The target is a pyridoxamine 5'-phosphate oxidase N-terminal domain-containing protein.

Target sequence (possibly one domain of the protein): MMTMKMNVEIQDMINENIVHLATTSNDGKPNVVPVGGIRAMSESELLIVDVLFDKTKRNLLENPNVAIAVEVLGKGAPRGYQLKGRATIFTSGEIFEEAEKMVERMAEEMRKRGSGHHPSLTVKSAVHIDVEEIYSTVRQKKEN

Starting nanobody (numbered sequentially along the chain, as is the target): EVQLVESGGGLVQAGGSLRLSCVASGITSGLANMAWYRQPPGNERDWVATILGDITDYADSVKGRFTVSRDNAKNTLYLQMNSLEPEDTATYYCWDRNRDIWGQGTLVTVSS

The predicted pose of the binder on its target:
């Protein structure tokens, strides 16, 4: 069975826009949170920085199934995707260190733009997502 | 192109409140990673507050008095400023980290 892959457009949408992360408990209670600390790490992998997750983390500890929604709703034709996959939580090792680097790069960018030193955000965990399914959530008229 | 326009600045007496707005125009689905900076007259630009998805953070000098928030339906970032002090006098700028763009600024003057 062929694995669904993010093209460059979808990767850019993930990297540039707010996304929503859906998780569920084993008894089927959903939770949805907005996420700003996310990157596409490859055509099939996403990395989310966990600083303040609570219910989301509890869901992920018992149920690894996730969905991500990303949309661009502006003057042009709307675009939207749902990505489904499985999440793994890391609190140490290379994937966790990559999440720490994401936060450090962001803090450095902010310090270059003005003084007043940003406090470092503390990464509690890195949420790595293997993307398994992608589909459009917005009906589009075909272009000629 | 995305453009940012701040508004809501003005003259206010110490102890007062103002709410600044930063409206994004052009094309965007939301303002994911944004910050407020301020530049006091004759001084360098200082960081004020950050919003990263649903995470917010504040400079020590404004913590407890300022609140950053976002309304994605209006593509607008807000800065609610309470208990204003004369040292809050500055031109306030919003900054979109992902796009590295700035608004033109809005002047806040706090009189003693």
């Amino acid at each position: 069975m062929m694995t669904m892959k993010m093209n460059v457009e979808i990767q850019d949408m993930i990297n540039e826009n707010i996304v929503h992360l859906a998780t569920t408990s084993n008894d089927g209670k959903p939770n949805v949170v907005p996420v700003g600390g996310i990157r596409a790490m490859s055509e099939s992998e996403l990395l989310i920085v966990d600083v303040l997750f609570d219910k989301t983390k509890r869901n992920l500890l018992e149920n690894p199934n996730v969905a991500i929604a990303v949309e661009v709703l502006g003057k042009g034709a709307p675009r939207g995707y749902q990505l489904k996959g499985r999440a793994t939580i890391f609190t140490s090792g290379e994937i966790f260190e990559e999440a720490e680097k994401m936060v450090e790069r962001m803090a450095e960018e902010m310090r270059k733009r003005g003084s007043g030193h940003h406090p470092s955000l503390t990464v509690k965990s890195a949420v790595h997502i293997d993307v398994e399914e992608i589909y459009s959530t917005v009906r589009q008229k075909k272009e000629n | 192109e995305v453009q940012l326009v701040e508004s809501g600045g003005g003259l206010v007496q110490a102890g007062g409140s103002l709410r600044l707005s930063c409206v994004a125009s052009g094309i965007t689905s939301g303002l994911a990673n944004m910050a407020w900076y301020r530049q006091p007259p004759g001084n360098e630009r200082d960081w004020v507050a950050t919003i990263l998805g649903d995470i917010t953070d504040y400079a020590d000098s404004v913590k407890g008095r300022f609140t950053v928030s976002r309304d994605n339906a209006k593509n607008t970032l807000y800065l609610q400023m309470n208990s204003l002090e004369p040292e809050d006098t500055a031109t306030y700028y919003c900054w979109d980290r992902n796009r590295d763009i700035w608004g033109q600024g809005t002047l806040v003057t706090v009189s003693s």

All structures and outcomes here are computed rather than measured, with the effect of each mutation inferred from how a model rates the predicted interface.

## Candidate 1

L52F/R97I/R99S is a poorer predicted binder than the starting design, which remains the running best. In CDR2, Phe52 keeps the leucine's contact with target Met106 and also reaches Gly36, Gly37 and Leu121. In CDR3, Ile97 gives up the arginine's salt bridge to target Glu109 and only grazes Met106, while Ser99 loses faint contacts with target Glu16 and Asn17. The CDR3 losses may outweigh the added packing.

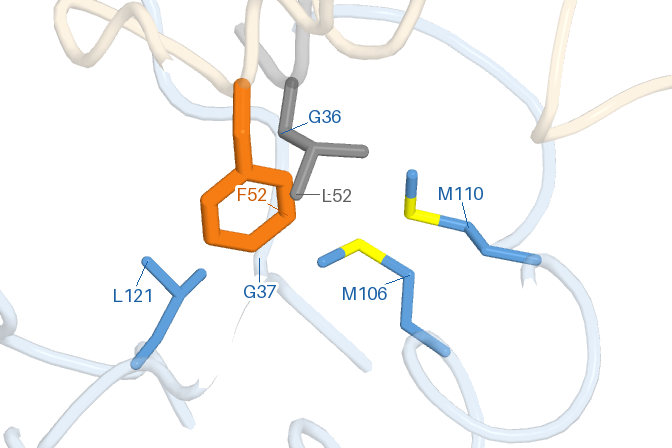
L52F with target Gly36, Gly37, Met106, Met110 and Leu121; in the close-ups, old side chains are gray, new ones orange and target residues blue. The close-ups each come from a single predicted structure, whose polar contacts are dashed; some don't hold up in repeat predictions, and the text doesn't count them.

## Candidate 2

T28I alone gives a much poorer predicted binder. Thr28, in CDR1, only brushes target Leu73 and Gly74, yet with isoleucine the nanobody cannot be placed reliably. Such light contacts do not explain the effect, although the threonine hydroxyl might help shape the loop.

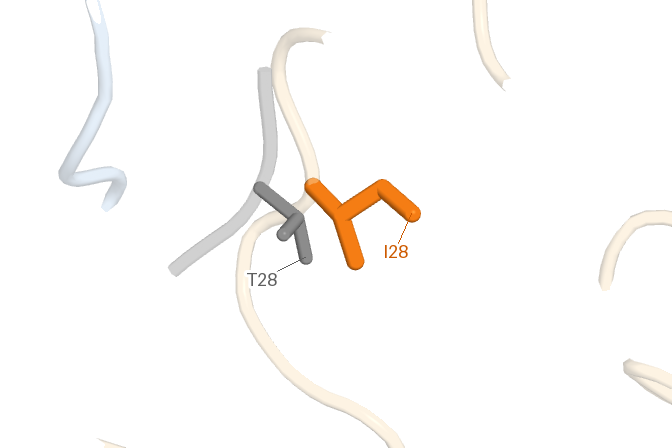
T28I, with no target residue near enough to be drawn.

## Candidate 3

With G26H/T28N, the nanobody is a far poorer predicted binder. Its Gly26 and Thr28 lie at the edge of the interface, by target Leu73, Gly74 and Lys75, and replacing them leaves no dependable pose. Asparagine keeps position 28 polar, but any benefit of that cannot be separated from the loss of the flexible glycine.

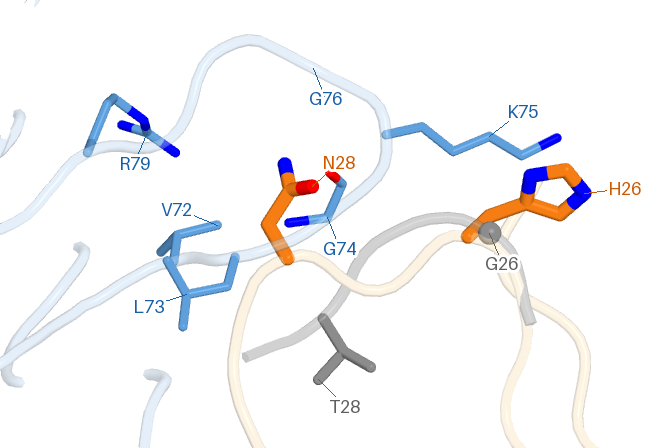
G26H/T28N laid onto the earlier pose, beside target Leu73, Gly74 and Lys75.

## Candidate 4

D57F/R99N is a much poorer predicted binder. In the running best, CDR2 Asp57 makes marginal contact with target Pro119 and Leu121, as CDR3 Arg99 does with target Glu16 and Asn17. The mutant's placement is uncertain, so the contacts do not show which mutation is responsible.

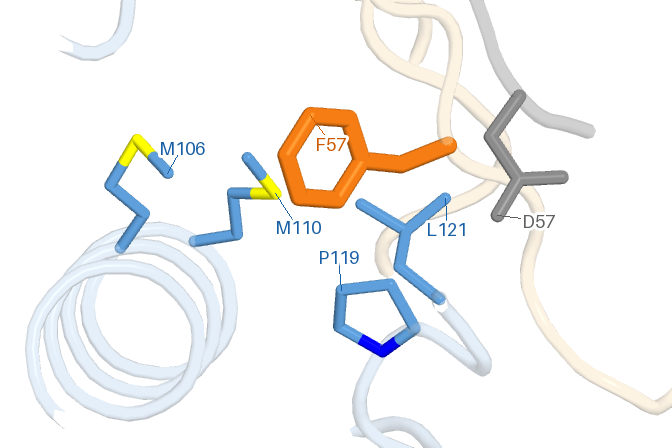
D57F with target Met106, Met110, Pro119 and Leu121.

## Candidate 5

The CDR2 pair L52R/D54T yields a far poorer predicted binder. Binder Leu52 rests on target Met106 and binder Asp54 on target Pro34, and no reliable complex is found once both are replaced. A positive charge beside the nonpolar methionine may be unfavorable, though the threonine could also contribute.

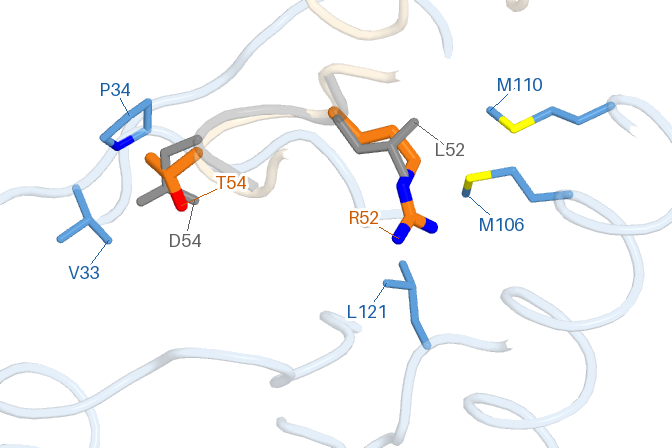
L52R/D54T laid onto the earlier pose, near target Pro34, Met106, Met110 and Leu121.

## Candidate 6

G53L is a better predicted binder and becomes the running best. The CDR2 glycine barely reaches target Val35 and Gly36, whereas leucine packs against target Val49, Val51, Met106 and Leu121. Binder Leu52 and Asp57 gain contacts with target Leu121 and Pro119 respectively, while binder Asp54 loses its packing on Pro34. This single mutation probably works by filling a hydrophobic hollow that glycine leaves empty.

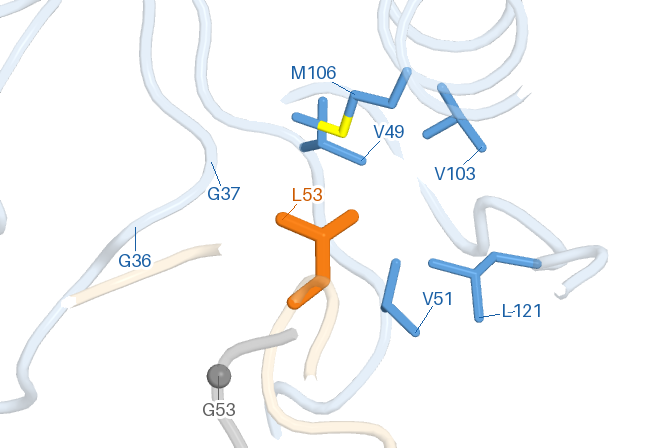
G53L, with the old binder laid onto the new pose, among target Val49, Val51, Met106 and Leu121.

## Candidate 7

Adding D54F/R97Y makes a better predicted binder, and both mutations join G53L in the running best. CDR2 Asp54 only skims target Leu52, but phenylalanine covers the nonpolar target residues Ile18, Pro34 and Val35. CDR3 Tyr97 lies against target Met106 and Glu109 without the arginine's salt bridge. Binder Asn98 gains a hydrogen bond to the target Asn15 backbone, and binder Leu53 leaves target Val51. More buried surface is a plausible cause, but neither mutation can take sole credit.

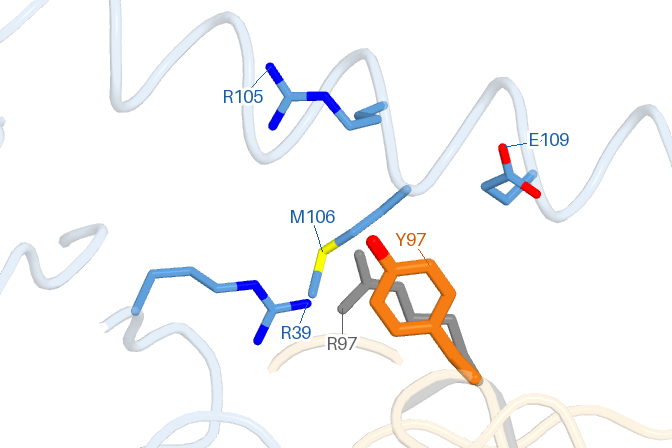
R97Y with target Arg39, Arg105, Met106 and Glu109.

## Candidate 8

N33Y/D100Q is a far poorer predicted binder than the running best. CDR1 Asn33 hydrogen-bonds to the backbone of target Gly36, and CDR3 Asp100 forms a salt bridge with target Arg113. The mutant has no trustworthy pose. Tyrosine may be too large for the first interaction, and neutral glutamine cannot supply the charge for the second.

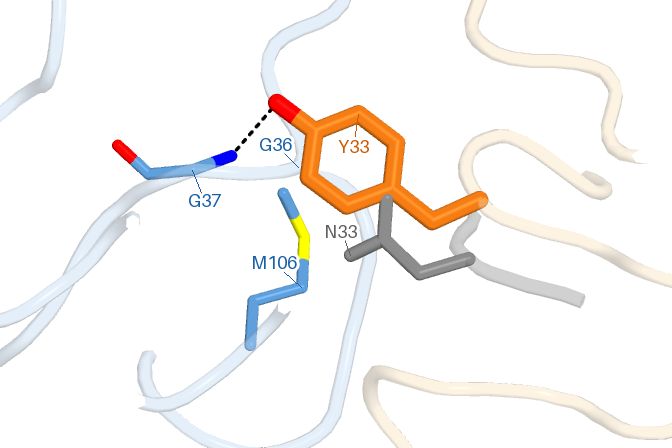
N33Y with target Gly36, Gly37 and Met106.

## Candidate 9

A much poorer predicted binder results from G26D/L52R/L53I. Binder Gly26 is peripheral, near target Gly74, but binder Leu52 and Leu53 both pack on target Met106 and Leu121. No reliable pose is found, as in the earlier candidate with Arg52. Charge beside this hydrophobic patch is again a suspect, alongside the altered branching at position 53 and the lost glycine.

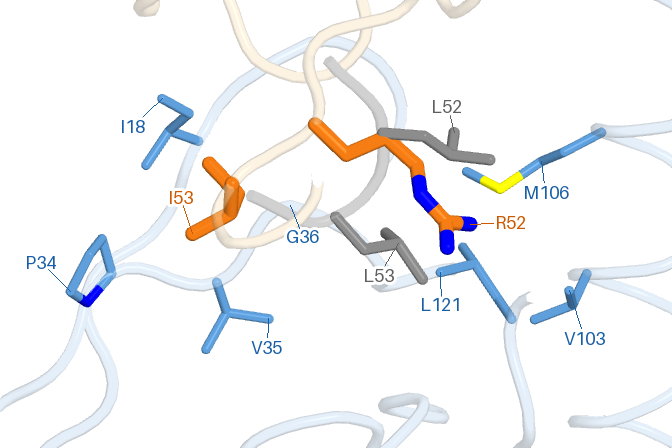
L52R/L53I laid onto the earlier pose, near target Ile18, Pro34, Met106 and Leu121.

## Candidate 10

D57Y/Y97R gives a far poorer predicted binder. Binder Tyr57 packs on target His118, Pro119 and Leu121, where aspartate hardly reaches, and binder Arg97 restores the salt bridge to target Glu109. However, binder Leu53 loses target Met106 and Leu121, and binder Phe54 loses target Val35. The new contacts appear not to compensate for loosening the hydrophobic part of CDR2.

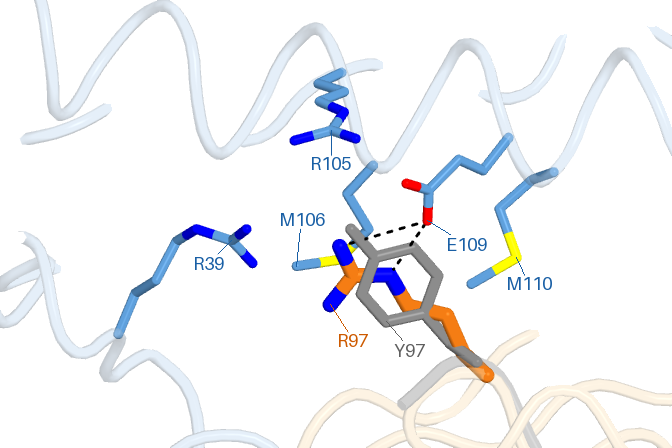
Y97R with target Arg39, Arg105, Met106, Glu109 and Met110.

## Candidate 11

I55L is a comparable predicted binder, so the running best keeps Ile55. This CDR2 isoleucine packs on target Leu52 and Leu121, while leucine retains only the former. The position seems to tolerate either aliphatic shape.

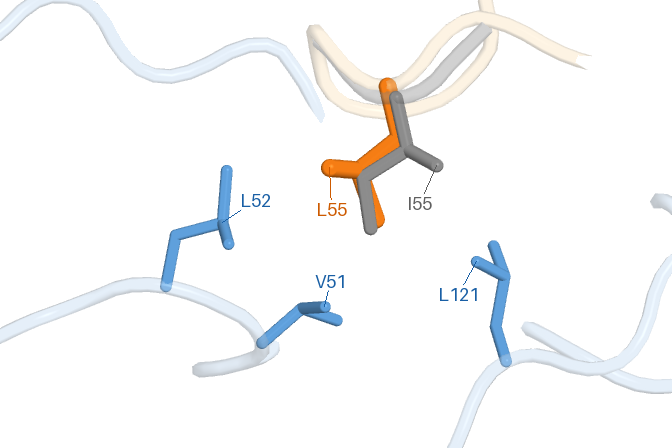
I55L with target Val51, Leu52 and Leu121.

## Candidate 12

With L52I, the nanobody is neither a better nor a poorer predicted binder, and the mutation is not kept. Binder Ile52 preserves the leucine's packing on target Met106 and Met110 but loses Leu121, a contact that appears dispensable from this position.

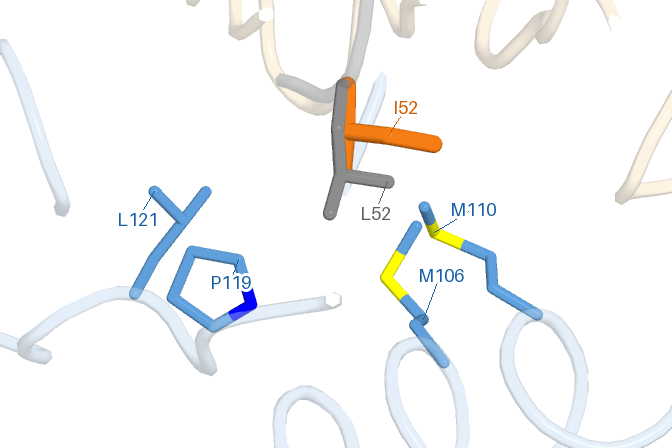
L52I with target Met106, Met110, Pro119 and Leu121.

## Candidate 13

A32G/L53G is a poorer predicted binder. Without the alanine methyl group, CDR1 Gly32 scarcely contacts target Ile18. CDR2 Gly53 gives up the packing on target Met106 and Leu121, and binder Phe54 slips off target Val35. The result fits the earlier gain from Leu53, although the CDR1 mutation may add to the cost.

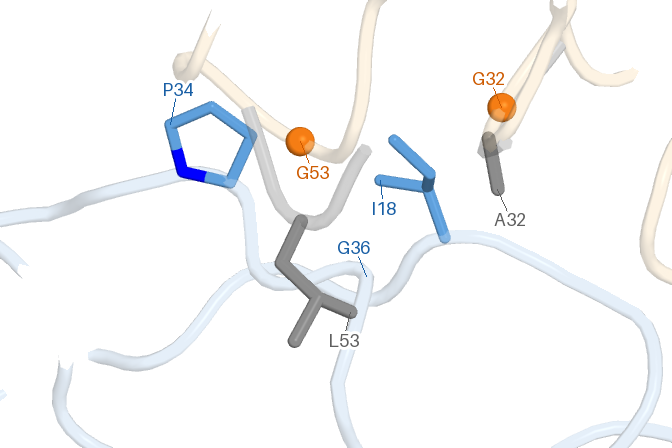
A32G/L53G, with the old binder laid onto the new pose, near target Ile18, Pro34 and Gly36.

## Candidate 14

A32D/L52A/D57F is a better predicted binder, and the running best takes on all three mutations. Binder Asp32 maintains the contact with target Ile18, while binder Ala52 largely withdraws from target Met106, Met110 and Leu121. Binder Phe57 packs on target Pro119 and Leu121, which suit a nonpolar ring better than a carboxylate. Elsewhere, binder Ala35 meets target Met110, binder Trp47 meets target Pro119, and binder Thr50 hydrogen-bonds to target His118, although binder Asn98 loses its bond to target Asn15.

D57F/R99N and D57Y/Y97R both fared badly with leucine at binder position 52. The smaller alanine may make room for the ring, but the other accompanying mutations differ too.

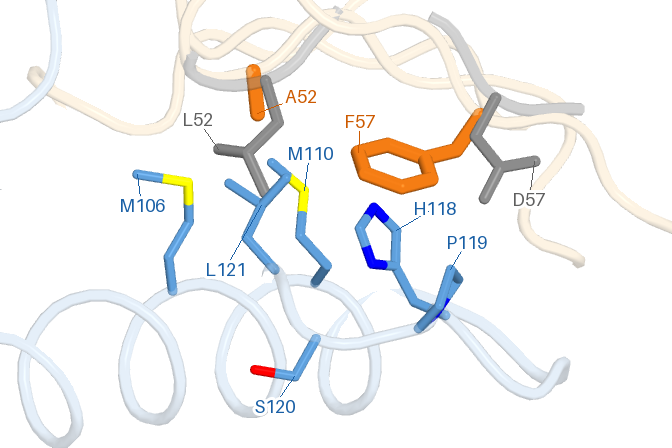
L52A/D57F with target Met106, Met110, His118, Pro119 and Leu121.

## Candidate 15

D32L/L53G produces a much poorer predicted binder. Binder Leu32 extends beyond target Ile18 to Val35 and Gly36, but binder Gly53 loses all the leucine's packing on target Gly36, Gly37, Val49 and Leu121. Binder Asn33 also loses its hydrogen bond to the Gly36 backbone. The emptied hollow and a disturbed CDR1 may both contribute.

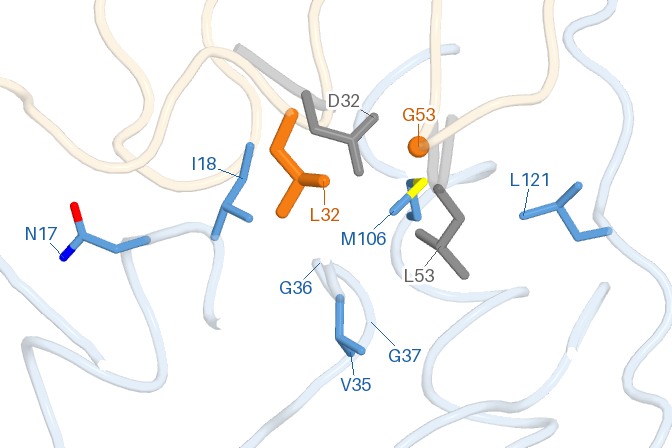
D32L/L53G with target Ile18, Val35, Gly36, Gly37 and Leu121.

## Candidate 16

S29A/D32S/L53F is a poorer predicted binder. In CDR1, Ala29 cannot make the serine's hydrogen bonds to target Asn17 and the Ile18 backbone, while Ser32 stays against Ile18. Binder Phe53 occupies the hollow and also reaches target Val103 and Met106. The lost hydrogen bonds offer one explanation, though the ring could also fit less well than leucine.

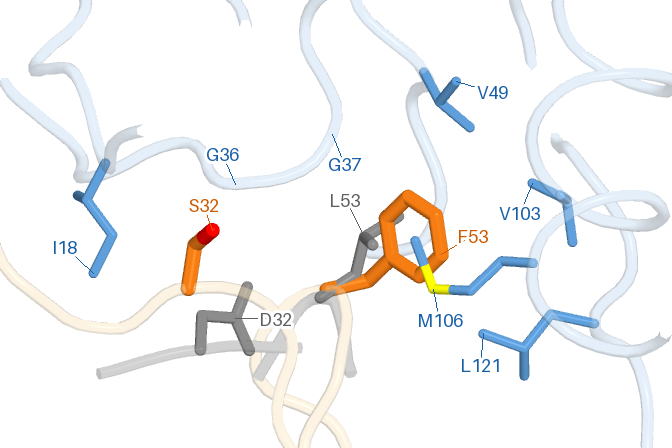
D32S/L53F with target Ile18, Gly37, Val49, Val103, Met106 and Leu121.

## Candidate 17

The combination D32L/N98E/R99K is a far poorer predicted binder. In the running best, CDR3 Asn98 and Arg99 hydrogen-bond to the target Glu16 backbone, and Arg99 also to target Asn17. Their replacements make only glancing contact, and Glu98 brings a like charge near Glu16. Binder Leu32 adds packing on target Pro34, but binder Ser29 loses Asn17. The weakening of this polar network probably outweighs the added nonpolar contact.

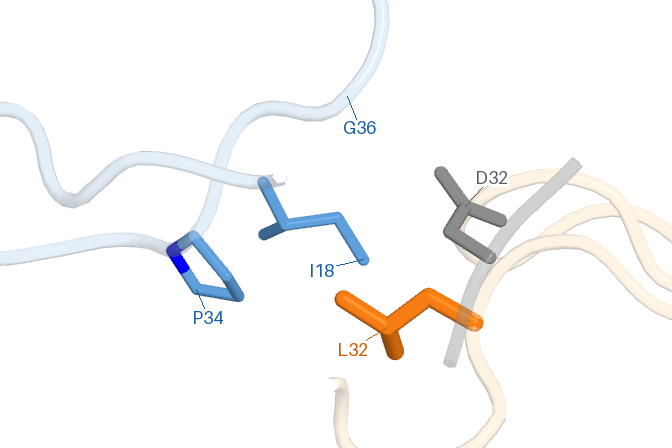
D32L with target Ile18, Pro34 and Gly36.

## Candidate 18

D32T/W95E/R99L gives a much poorer predicted binder, with no reliable pose. CDR3 Trp95 spans target Glu109, Met110 and Arg113, and glutamate would replace that broad surface with a negative charge near Glu109. Binder Leu99 lacks the arginine's side-chain hydrogen-bond donors. The effect of binder Thr32, beside target Ile18, cannot be separated from these losses.

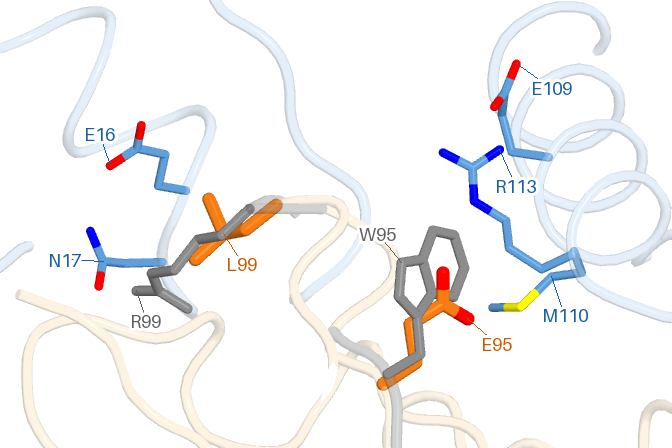
W95E/R99L laid onto the earlier pose, near target Glu16, Asn17, Glu109, Met110 and Arg113.

## The final design

The best design overall is candidate 14, which carries A32D/L52A/G53L/D54F/D57F/R97Y. It is a far better predicted binder than the starting nanobody, and its interface is modelled with confidence.

Final sequence: EVQLVESGGGLVQAGGSLRLSCVASGITSGLDNMAWYRQPPGNERDWVATIALFITFYADSVKGRFTVSRDNAKNTLYLQMNSLEPEDTATYYCWDYNRDIWGQGTLVTVSS

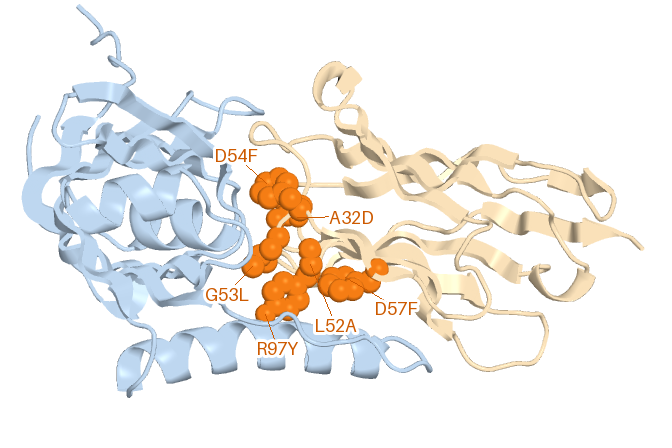
The final complex, with the target pale blue, the binder pale orange and side chains that differ from the start as orange spheres.

## What the predictions favor

The predictions favor a hydrophobic CDR2. The clearest case is binder Leu53, the only mutation to help on its own, which sits against target Gly36, Gly37, Val49 and Leu121. Binder Phe54 covers target Ile18, Pro34 and Val35, and binder Phe57 covers Pro119 and Leu121, though both arrive with other mutations and Phe57 succeeds only alongside Ala52 and Asp32. Binder position 55 accepts isoleucine or leucine, and position 52 suits a small or aliphatic side chain.

The target helix from Met106 to Arg113 is met by aromatic binder residues, Tyr37, Trp95, Tyr97 and Trp102, with Asp100 pairing with Arg113. A salt bridge to target Glu109 is not required. Framework Arg45 and Trp47 make backbone hydrogen bonds with target Ser115, although these positions are untested.

Around this packing, the predictions favor retaining the binder's hydrogen bonds: Thr28 to target Leu73, Ser29 to Asn17 and Ile18, Asn33 to Gly36, and Asn98 and Arg99 to the Glu16–Asn17 segment. They disfavor Ile28 and, on the evidence of combined mutations, binder Arg52, Leu32, a return to Gly53, and replacement of Gly26, Trp95 or Arg99. Extra contacts at one position tend not to pay when Leu53 is displaced or these hydrogen bonds are lost.